# Side-chain substitutions in a minibinder against a PqqD family protein

The target is a PqqD family protein from Paracoccaceae.

Target sequence: MSKNKFEVPSESIVHEEFDGDLVILNLETGQYFGLNLTASLIWNALMQGASADSLASINGISSTLQSFITRLVDLGLVVETTSPGTQPDPVLKKSLEDASAAPDLEIYDDLSDLILADPIHDVDNAEGWPKMPGQS

Starting minibinder sequence: QERRRRRFRRLIREAIEFVRERFKDRDRRQLIKLLFILIRFLYDLMKHGEDPEDLIEEAMERIEKHVDDLDEDELEEIRDFLRYLVREARQ

Predicted complex (target, then binder):
Amino acid sequence: MSKNKFEVPSESIVHEEFDGDLVILNLETGQYFGLNLTASLIWNALMQGASADSLASINGISSTLQSFITRLVDLGLVVETTSPGTQPDPVLKKSLEDASAAPDLEIYDDLSDLILADPIHDVDNAEGWPKMPGQS
Amino acid sequence: QERRRRRFRRLIREAIEFVRERFKDRDRRQLIKLLFILIRFLYDLMKHGEDPEDLIEEAMERIEKHVDDLDEDELEEIRDFLRYLVREARQ
Repeated sequence: MSKNKFEVPSESIVHEEFDGDLVILNLETGQYFGLNLTASLIWNALMQGASADSLASINGISSTLQSFITRLVDLGLVVETTSPGTQPDPVLKKSLEDASAAPDLEIYDDLSDLILADPIHDVDNAEGWPKMPGQS
Repeated sequence: QERRRRRFRRLIREAIEFVRERFKDRDRRQLIKLLFILIRFLYDLMKHGEDPEDLIEEAMERIEKHVDDLDEDELEEIRDFLRYLVREARQ
């Protein structure tokens, strides 16, 4: 388990709680994600700087935590940093201990046309800018 | 860029509050769609170079396409909020 903090990779990743469950928005891909309570608590712990290692001791999530964090990384929602993580906030840790369901995340793509209005060449051409040639 | 990042986060929180206060009775997925479109509007607005009026009309078209059962008064309220966001982003 990682002992480091995780963080969101850009300002385009936004989260909001609705009725106790978290929704995460990726403004660049058009995807949005619904997290159940357990997943929301894990996300909140990561955003507070908790390490995966610090959460792994919590019996209700110990068997599913690694795969869930790997899924968050694969979806581009978090990245591991080089900074040491901390223990979760005691209130949040208690909430995770009381949660009984495995963490779960749903992916929604029905807003992807917001991204298609932006020309694909605009993004690709920006990354393919000619480098200044080394002059002799 | 730190000032722009702080402003962006502040205006996101205002958009969240707008959706929560004005449209709280709606289906949850409808609210999330509205929120997504508002936050994407802010993101595009803060990137520079685009005409704010064009961005407003694009956002309104996307809202009308993806968010069900908005009446004329609600659409005008959303449009006024987008104009507010333009004004605040210029601070």

All structures and binding effects described here are computed, and none has been measured.

## 1. Ile32Val/His66Arg

The binder with Ile32Val/His66Arg is predicted to bind more weakly than its parent, the starting sequence. In the parent, Ile32 on helix 2 rests against target Phe18, Val23 and Tyr32, while His66 on helix 3 touches target Leu111 and hydrogen-bonds to Asp113. Valine may be too short for its hydrophobic site, but the new design cannot be placed reliably, so the cause is uncertain. Neither substitution is kept.

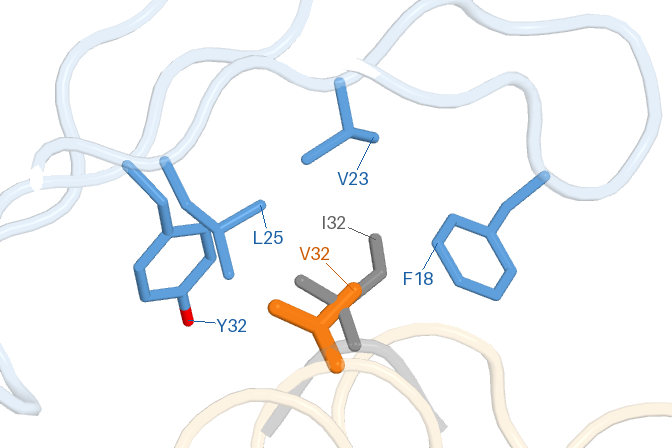
Ile32Val near target Phe18, Val23, Leu25 and Tyr32, with the old side chain gray, the new one orange and target residues blue. Throughout, dashed lines are the polar contacts of just the one model drawn; the text goes by what most predictions agree on, which may be fewer bonds.

## 2. Phe8Met/Arg29Thr

Phe8Met/Arg29Thr is disfavored by the calculation and is dropped. Binder Phe8, on helix 1, only grazes the target. Arg29, on helix 2, hydrogen-bonds to target Tyr32, lies against Tyr108 and forms a salt bridge with Asp110. Threonine lacks that reach and charge, although no dependable binding mode emerges to show whether this matters.

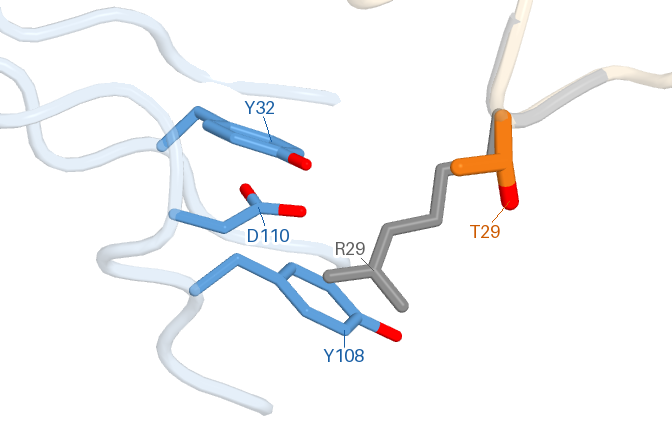
Arg29Thr, overlaid on the parent's pose, with target Tyr32, Tyr108 and Asp110.

## 3. Gln1Ser/Arg40Tyr

Gln1Ser/Arg40Tyr is predicted to be beneficial, and this design becomes the parent sequence. Binder position 1 makes no lasting contact in either form. On helix 2, Arg40 touches target Leu27 and hydrogen-bonds to its backbone. Tyr40 still touches Leu27, adds Leu114 and Asp118, and hydrogen-bonds to the Leu114 backbone instead. An aromatic ring bridging the leucines is the likelier source of the gain.

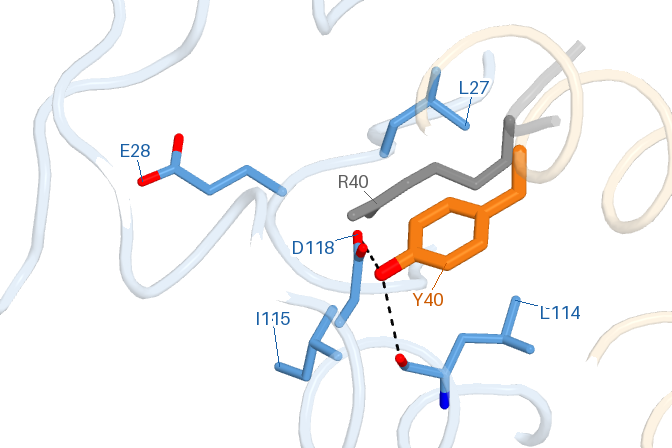
Arg40Tyr among target Leu27, Leu114, Ile115 and Asp118.

## 4. Arg20Trp/Lys33Met

For Arg20Trp/Lys33Met, the predicted effect is strongly negative. In the parent, binder Arg20 on helix 1 pairs with target Asp19, while Lys33 on helix 2 pairs with Asp110 and touches Leu111. Neither replacement can form a salt bridge, which plausibly explains the result, though the modelled complex is too uncertain to inspect. The parent is retained.

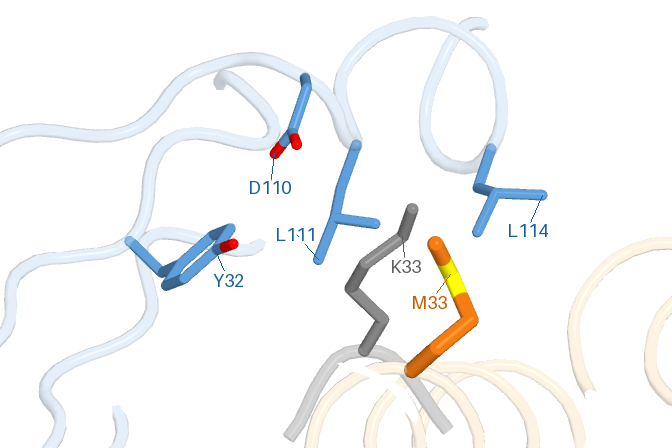
Lys33Met beside target Tyr32, Asp110, Leu111 and Leu114.

## 5. Ile39Val/His66Leu

Ile39Val/His66Leu is predicted to be neutral and is not carried forward. On binder helix 2, Val39 keeps target Leu25 and Leu27 but loses Val14. Leu66 exchanges the hydrogen bond to target Asp113 for packing against Leu114. The binder shifts, and its Arg9 and Arg13 gain salt bridges to target Glu11 and Glu16 while its Tyr40 leaves Leu114. These changes appear to cancel.

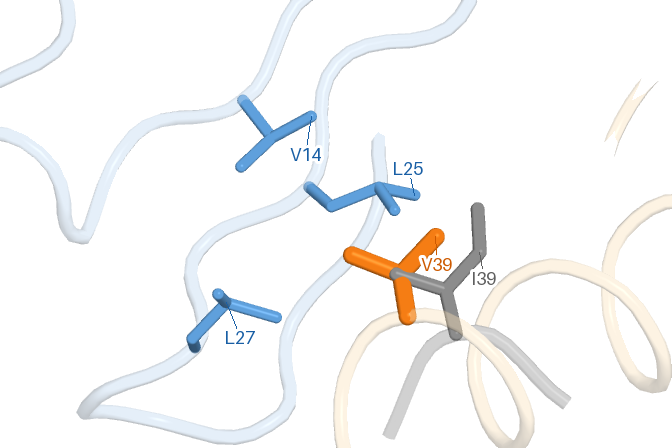
Ile39Val with target Val14, Leu25 and Leu27.

## 6. Arg28Gln/Tyr40Arg

Arg28Gln/Tyr40Arg underperforms in silico and is discarded. On binder helix 2, Gln28 preserves the hydrogen bond to the target Phe18 backbone but forfeits salt bridges to Asp19 and Asp21. The restored Arg40 pairs with target Asp118 and touches Ile120, giving up Leu27 and Leu114. This fits a preference for tyrosine at position 40, though the lost charge at 28 may contribute.

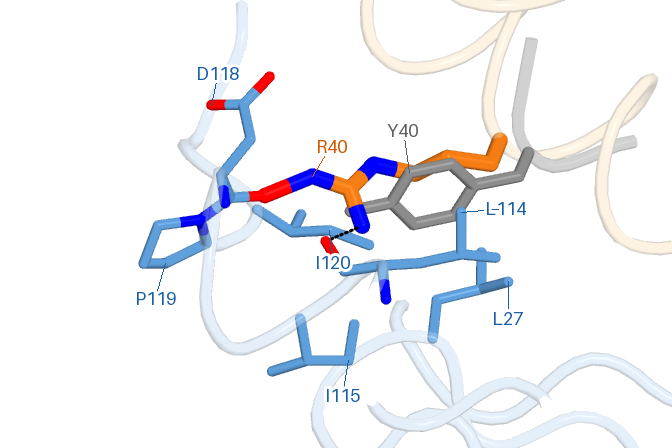
Tyr40Arg near target Leu27, Leu114, Asp118 and Ile120.

## 7. Ile39Val/Asp44Ile

With Ile39Val/Asp44Ile, the binder is predicted to bind much more tightly, and both substitutions enter the parent sequence. Binder Asp44, on helix 2, sits close to the similarly charged target Asp118, whereas Ile44 merely brushes Ile120 and His121. Val39 here retains target Val14, Leu25 and Leu27. The binder repositions, with its Tyr40 releasing target Leu114. Because Ile39Val was part of a neutral pair in design 5, relief of charge repulsion is the more probable explanation, although Asp44Ile is never tested alone.

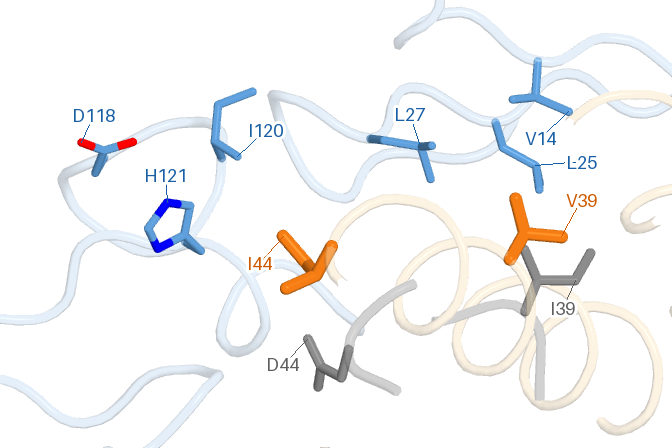
Ile39Val/Asp44Ile with target Val14, Leu25, Leu27, Asp118, Ile120 and His121.

## 8. Val19Leu/Tyr40Leu

Val19Leu/Tyr40Leu is predicted to be highly deleterious, so the parent stands. Binder position 19, on helix 1, touches target Phe18 in either form, but the neighboring Arg20 loses its contact with that ring. Leu40 keeps target Leu27 and Trp129 and gains Leu114, while losing Ile115 and Ile120. A smaller aliphatic group may fill this broad site poorly, or the larger Leu19 may crowd helix 1.

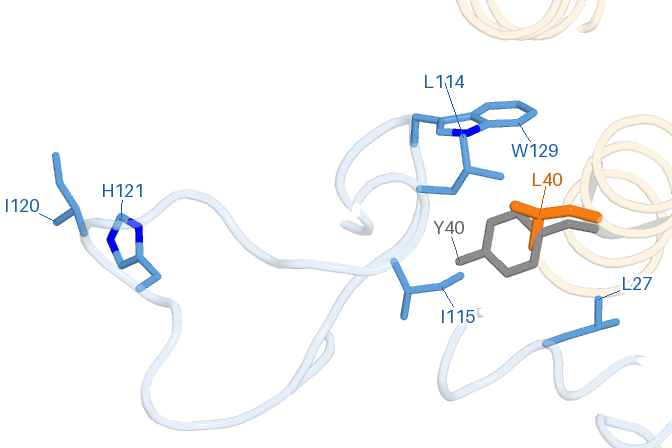
Tyr40Leu among target Leu27, Leu114, Ile115, Ile120 and Trp129.

## 9. Leu31Arg/Phe36Tyr

The calculation favors Leu31Arg/Phe36Tyr, which becomes the parent sequence. Both positions lie on binder helix 2. Arg31 maintains the contact with target Phe18 and adds a salt bridge to Asp19. Tyr36 occupies the same pocket as phenylalanine, formed by target Leu25, Asn26, Leu27, Gly30, Tyr32, Leu111 and Leu114, and adds hydrogen bonds to the Asn26 and Gly30 backbone. Each substitution supplies polar interactions without sacrificing packing, so either or both may help.

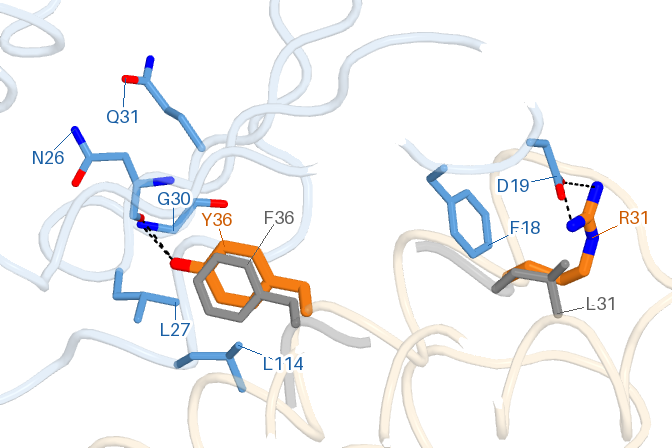
Phe36Tyr and Leu31Arg with target Phe18, Asp19, Asn26, Leu27, Gly30 and Leu114.

## 10. Phe8Leu/Arg29Lys

The predicted effect of Phe8Leu/Arg29Lys is negative, and neither substitution is retained. Binder Phe8 now touches target Val14, a contact that both Leu8 and the nearby Ile12 lack in the variant. Lys29 keeps target Tyr108 and the Asp110 salt bridge but no longer hydrogen-bonds to Tyr32. Binder Tyr40 and Phe41 also lose target Leu27 and Trp129, respectively, suggesting a general loosening.

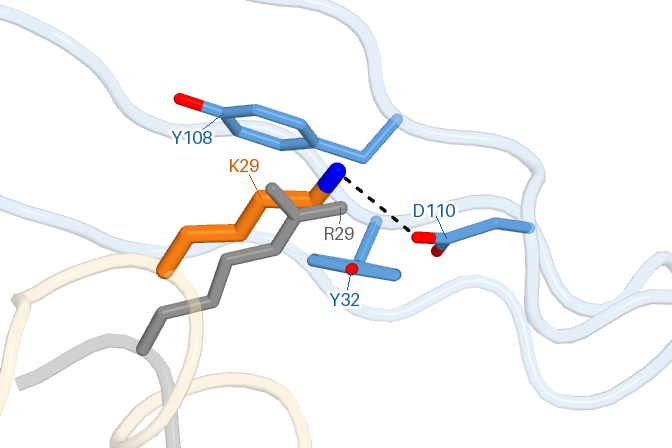
Arg29Lys beside target Tyr32, Tyr108 and Asp110.

## 11. Tyr36Arg/Arg62Val

Tyr36Arg/Arg62Val is predicted to bind far more weakly and is set aside. No reliable complex is obtained. Arginine would place a charge in the largely hydrophobic pocket that binder Tyr36 fills. On helix 3, valine is probably too short to replace Arg62 against target Leu114 and Trp129.

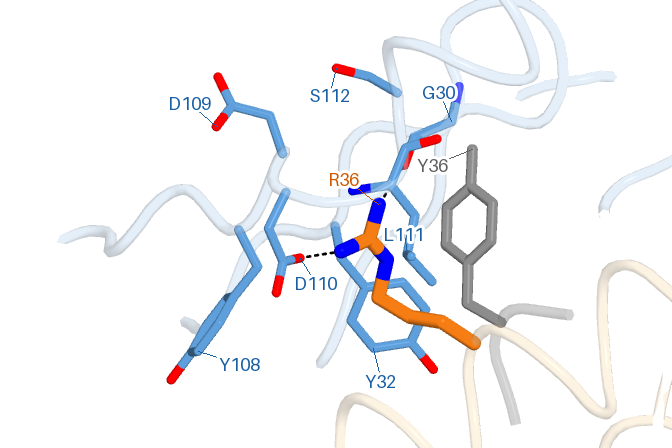
Tyr36Arg near target Gly30, Tyr32, Asp110 and Leu111.

## 12. Arg13Lys/His66Phe

Arg13Lys/His66Phe leaves predicted binding essentially unchanged, and the parent remains. Lys13, on binder helix 1, preserves the salt bridge to target Glu16. Phe66 cannot hydrogen-bond to target Asp113 but lies against it, Leu111 and Leu114. The added packing may offset contacts with target Leu114, Pro130 and Met132 that helix 2 loses as the binder shifts.

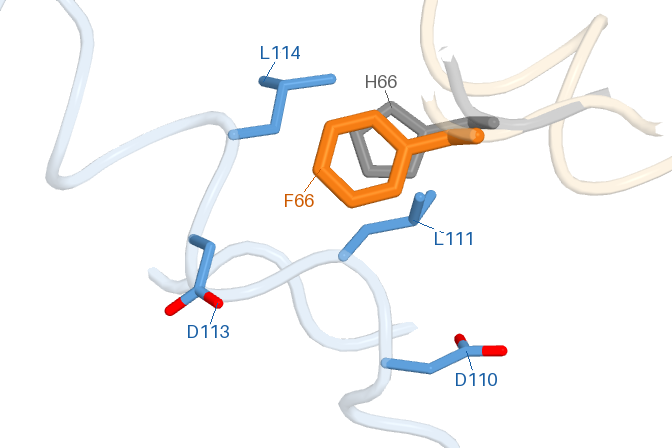
His66Phe with target Leu111, Asp113 and Leu114.

## 13. Arg20Lys/Glu58Gln

The calculation is indifferent to Arg20Lys/Glu58Gln, which is not adopted. Binder Lys20 stays against target Phe18 without the Asp19 salt bridge, so that bridge appears dispensable here. Glu58, on helix 3, only skims target Ala126, Gly128 and Trp129, and Gln58 makes no persistent contact. Some binder packing against target Trp129 and Pro130 disappears at no evident cost.

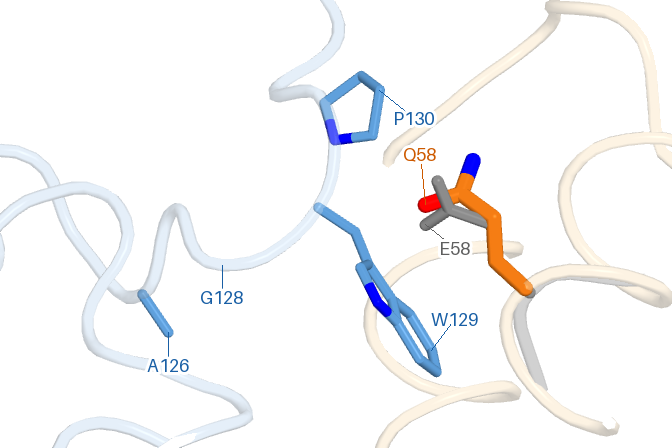
Glu58Gln near target Ala126, Gly128, Trp129 and Pro130.

## 14. Tyr36Arg/Arg62Ile

Tyr36Arg/Arg62Ile is strongly disfavored by the calculation and is rejected. As in design 11, the binder's placement is unresolved. The shared loss of the Tyr36 ring and its backbone hydrogen bonds is the leading explanation, but both designs also remove binder Arg62, so the effects cannot be separated.

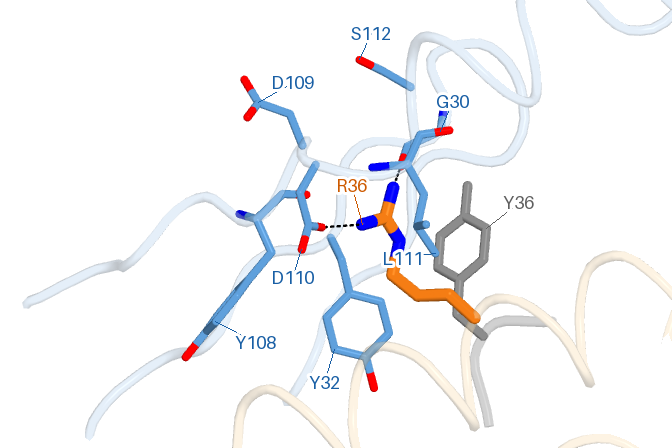
Tyr36Arg with target Gly30, Tyr32, Tyr108, Asp110 and Leu111.

## 15. Arg28His/His66Tyr

Arg28His/His66Tyr performs like the parent in silico and does not replace it. Binder His28 lies against target Phe18 instead of hydrogen-bonding to its backbone. Tyr66 keeps target Leu111 and trades the Asp113 hydrogen bond for packing and a backbone hydrogen bond at Leu114. Binder Lys65 also loses its salt bridge to Asp113, so engaging this aspartate seems optional.

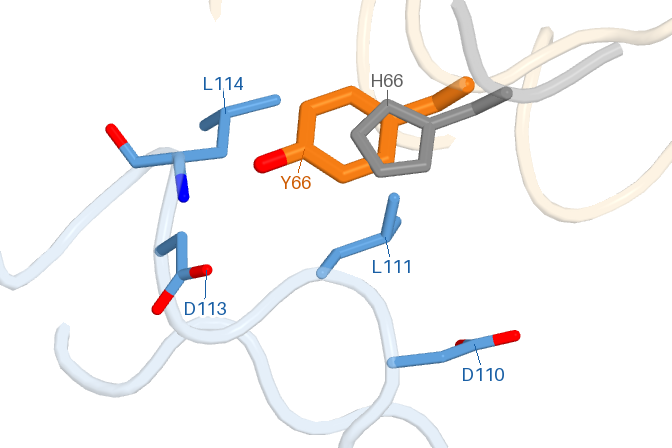
His66Tyr beside target Leu111, Asp113 and Leu114.

## 16. Phe8Ile/Arg29Ile

Phe8Ile/Arg29Ile is predicted to be neutral, leaving the parent in place. Binder Ile29 retains only target Tyr108. The binding mode changes, with binder Ile8 and Ile12 leaving target Val14 and helix 1 meeting Trp129 and Pro130. This rearrangement may compensate for the lost polar contacts. It also cautions against attributing the results of designs 2 and 10 simply to the removal of Arg29.

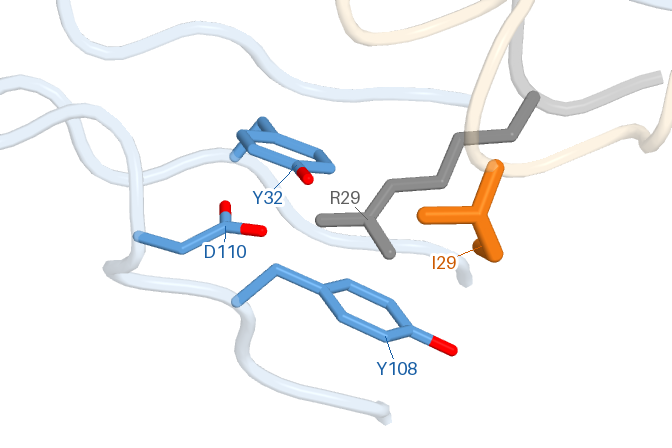
Arg29Ile with target Tyr32, Tyr108 and Asp110.

## 17. Arg29His/Glu58Asn

Arg29His/Glu58Asn has no appreciable predicted effect and is not kept. Binder His29 hydrogen-bonds to target Tyr32 and Asp110 and rests against Tyr32 and Tyr108, apparently an adequate stand-in for arginine. Asn58 only grazes target Asp118. As the binder shifts, it gains contacts with target Glu28 and Ile120 and loses some along Trp129, Pro130 and Met132.

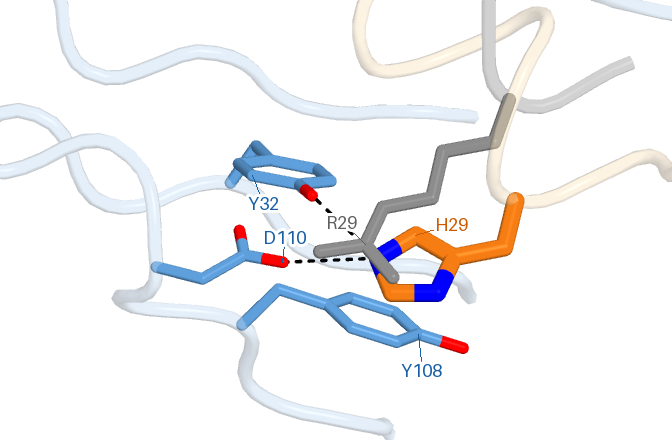
Arg29His among target Tyr32, Tyr108 and Asp110.

## 18. Arg28Lys/Glu58Gln

Arg28Lys/Glu58Gln is neither favored nor disfavored by the calculation, so the parent is unchanged. Binder Lys28 replaces the hydrogen bond to the target Phe18 backbone with a salt bridge to Asp21, seemingly an even exchange. Gln58 again has no stable partner on the target.

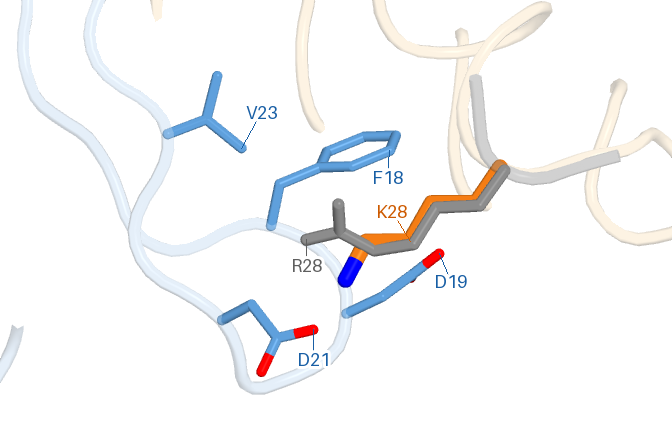
Arg28Lys near target Phe18, Asp19, Asp21 and Val23.

## 19. Arg29His/Ile32Ala

Arg29His/Ile32Ala is predicted to bind much more weakly and is discarded. Binder His29 makes the same contacts as in design 17, where it is tolerated, which points to Ile32Ala. Alanine still touches target Val23 and Tyr32 but no longer reaches Phe18. The binder shifts, and its Ile16 and Arg28 also lose their contacts with Phe18. Together with design 1, this suggests that position 32 needs the bulk of isoleucine.

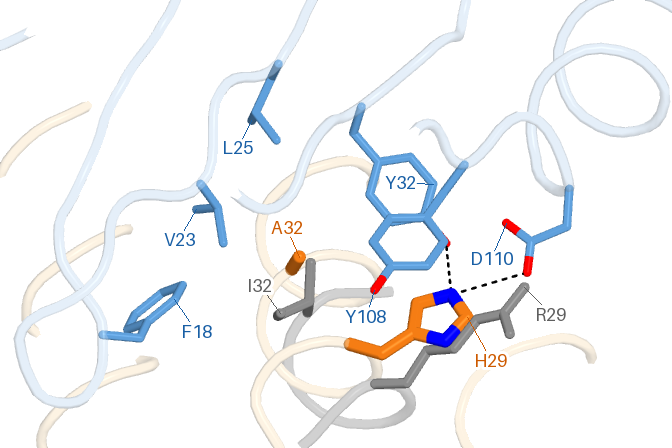
Arg29His/Ile32Ala with target Phe18, Val23, Tyr32, Tyr108 and Asp110.

## The resulting binder and what the target favors

The best binder is design 9, which carries Gln1Ser/Leu31Arg/Phe36Tyr/Ile39Val/Arg40Tyr/Asp44Ile. It is predicted to bind much more tightly than the starting sequence, and its interface is modelled with confidence.

Final sequence: SERRRRRFRRLIREAIEFVRERFKDRDRRQRIKLLYILVYFLYILMKHGEDPEDLIEEAMERIEKHVDDLDEDELEEIRDFLRYLVREARQ

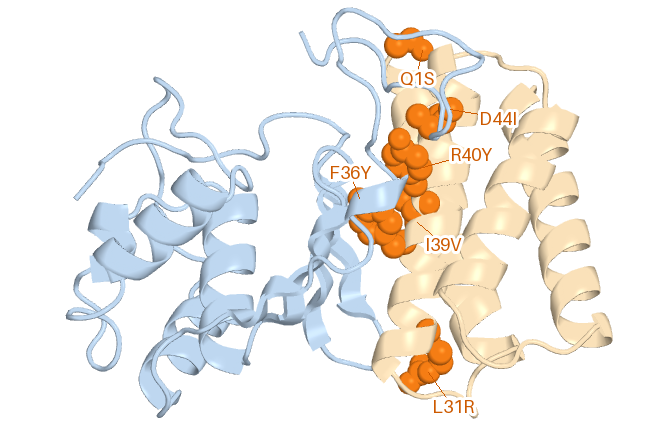
The final complex, with the target pale blue, the binder pale orange and side chains that differ from the start as orange spheres.

The predictions favor an interface built on binder helix 2. Position 32 calls for a sizeable branched hydrophobe against target Phe18, Val23 and Tyr32. Position 36 suits tyrosine, which fills the leucine-lined pocket and hydrogen-bonds to the target backbone. A second tyrosine at 40 spans target Leu27, Ile115 and Trp129, and valine suffices at 39. Position 44 suits an uncharged hydrophobe, which in the final model lies against target Trp129, Pro130 and Met132.

Around this core, the favored design places binder Arg31 and Lys33 against target Asp19 and Asp110, and Arg62 against Leu114 and Trp129. Binder positions 13, 28, 29, 58 and 66 accept some alternatives with little predicted change. Although every substitution is tested as part of a pair, the calculations argue against shrinking position 32, introducing arginine at 36, replacing Tyr40 with leucine or arginine, removing the charges at 20 and 33 together, and placing an acidic side chain near target Asp118.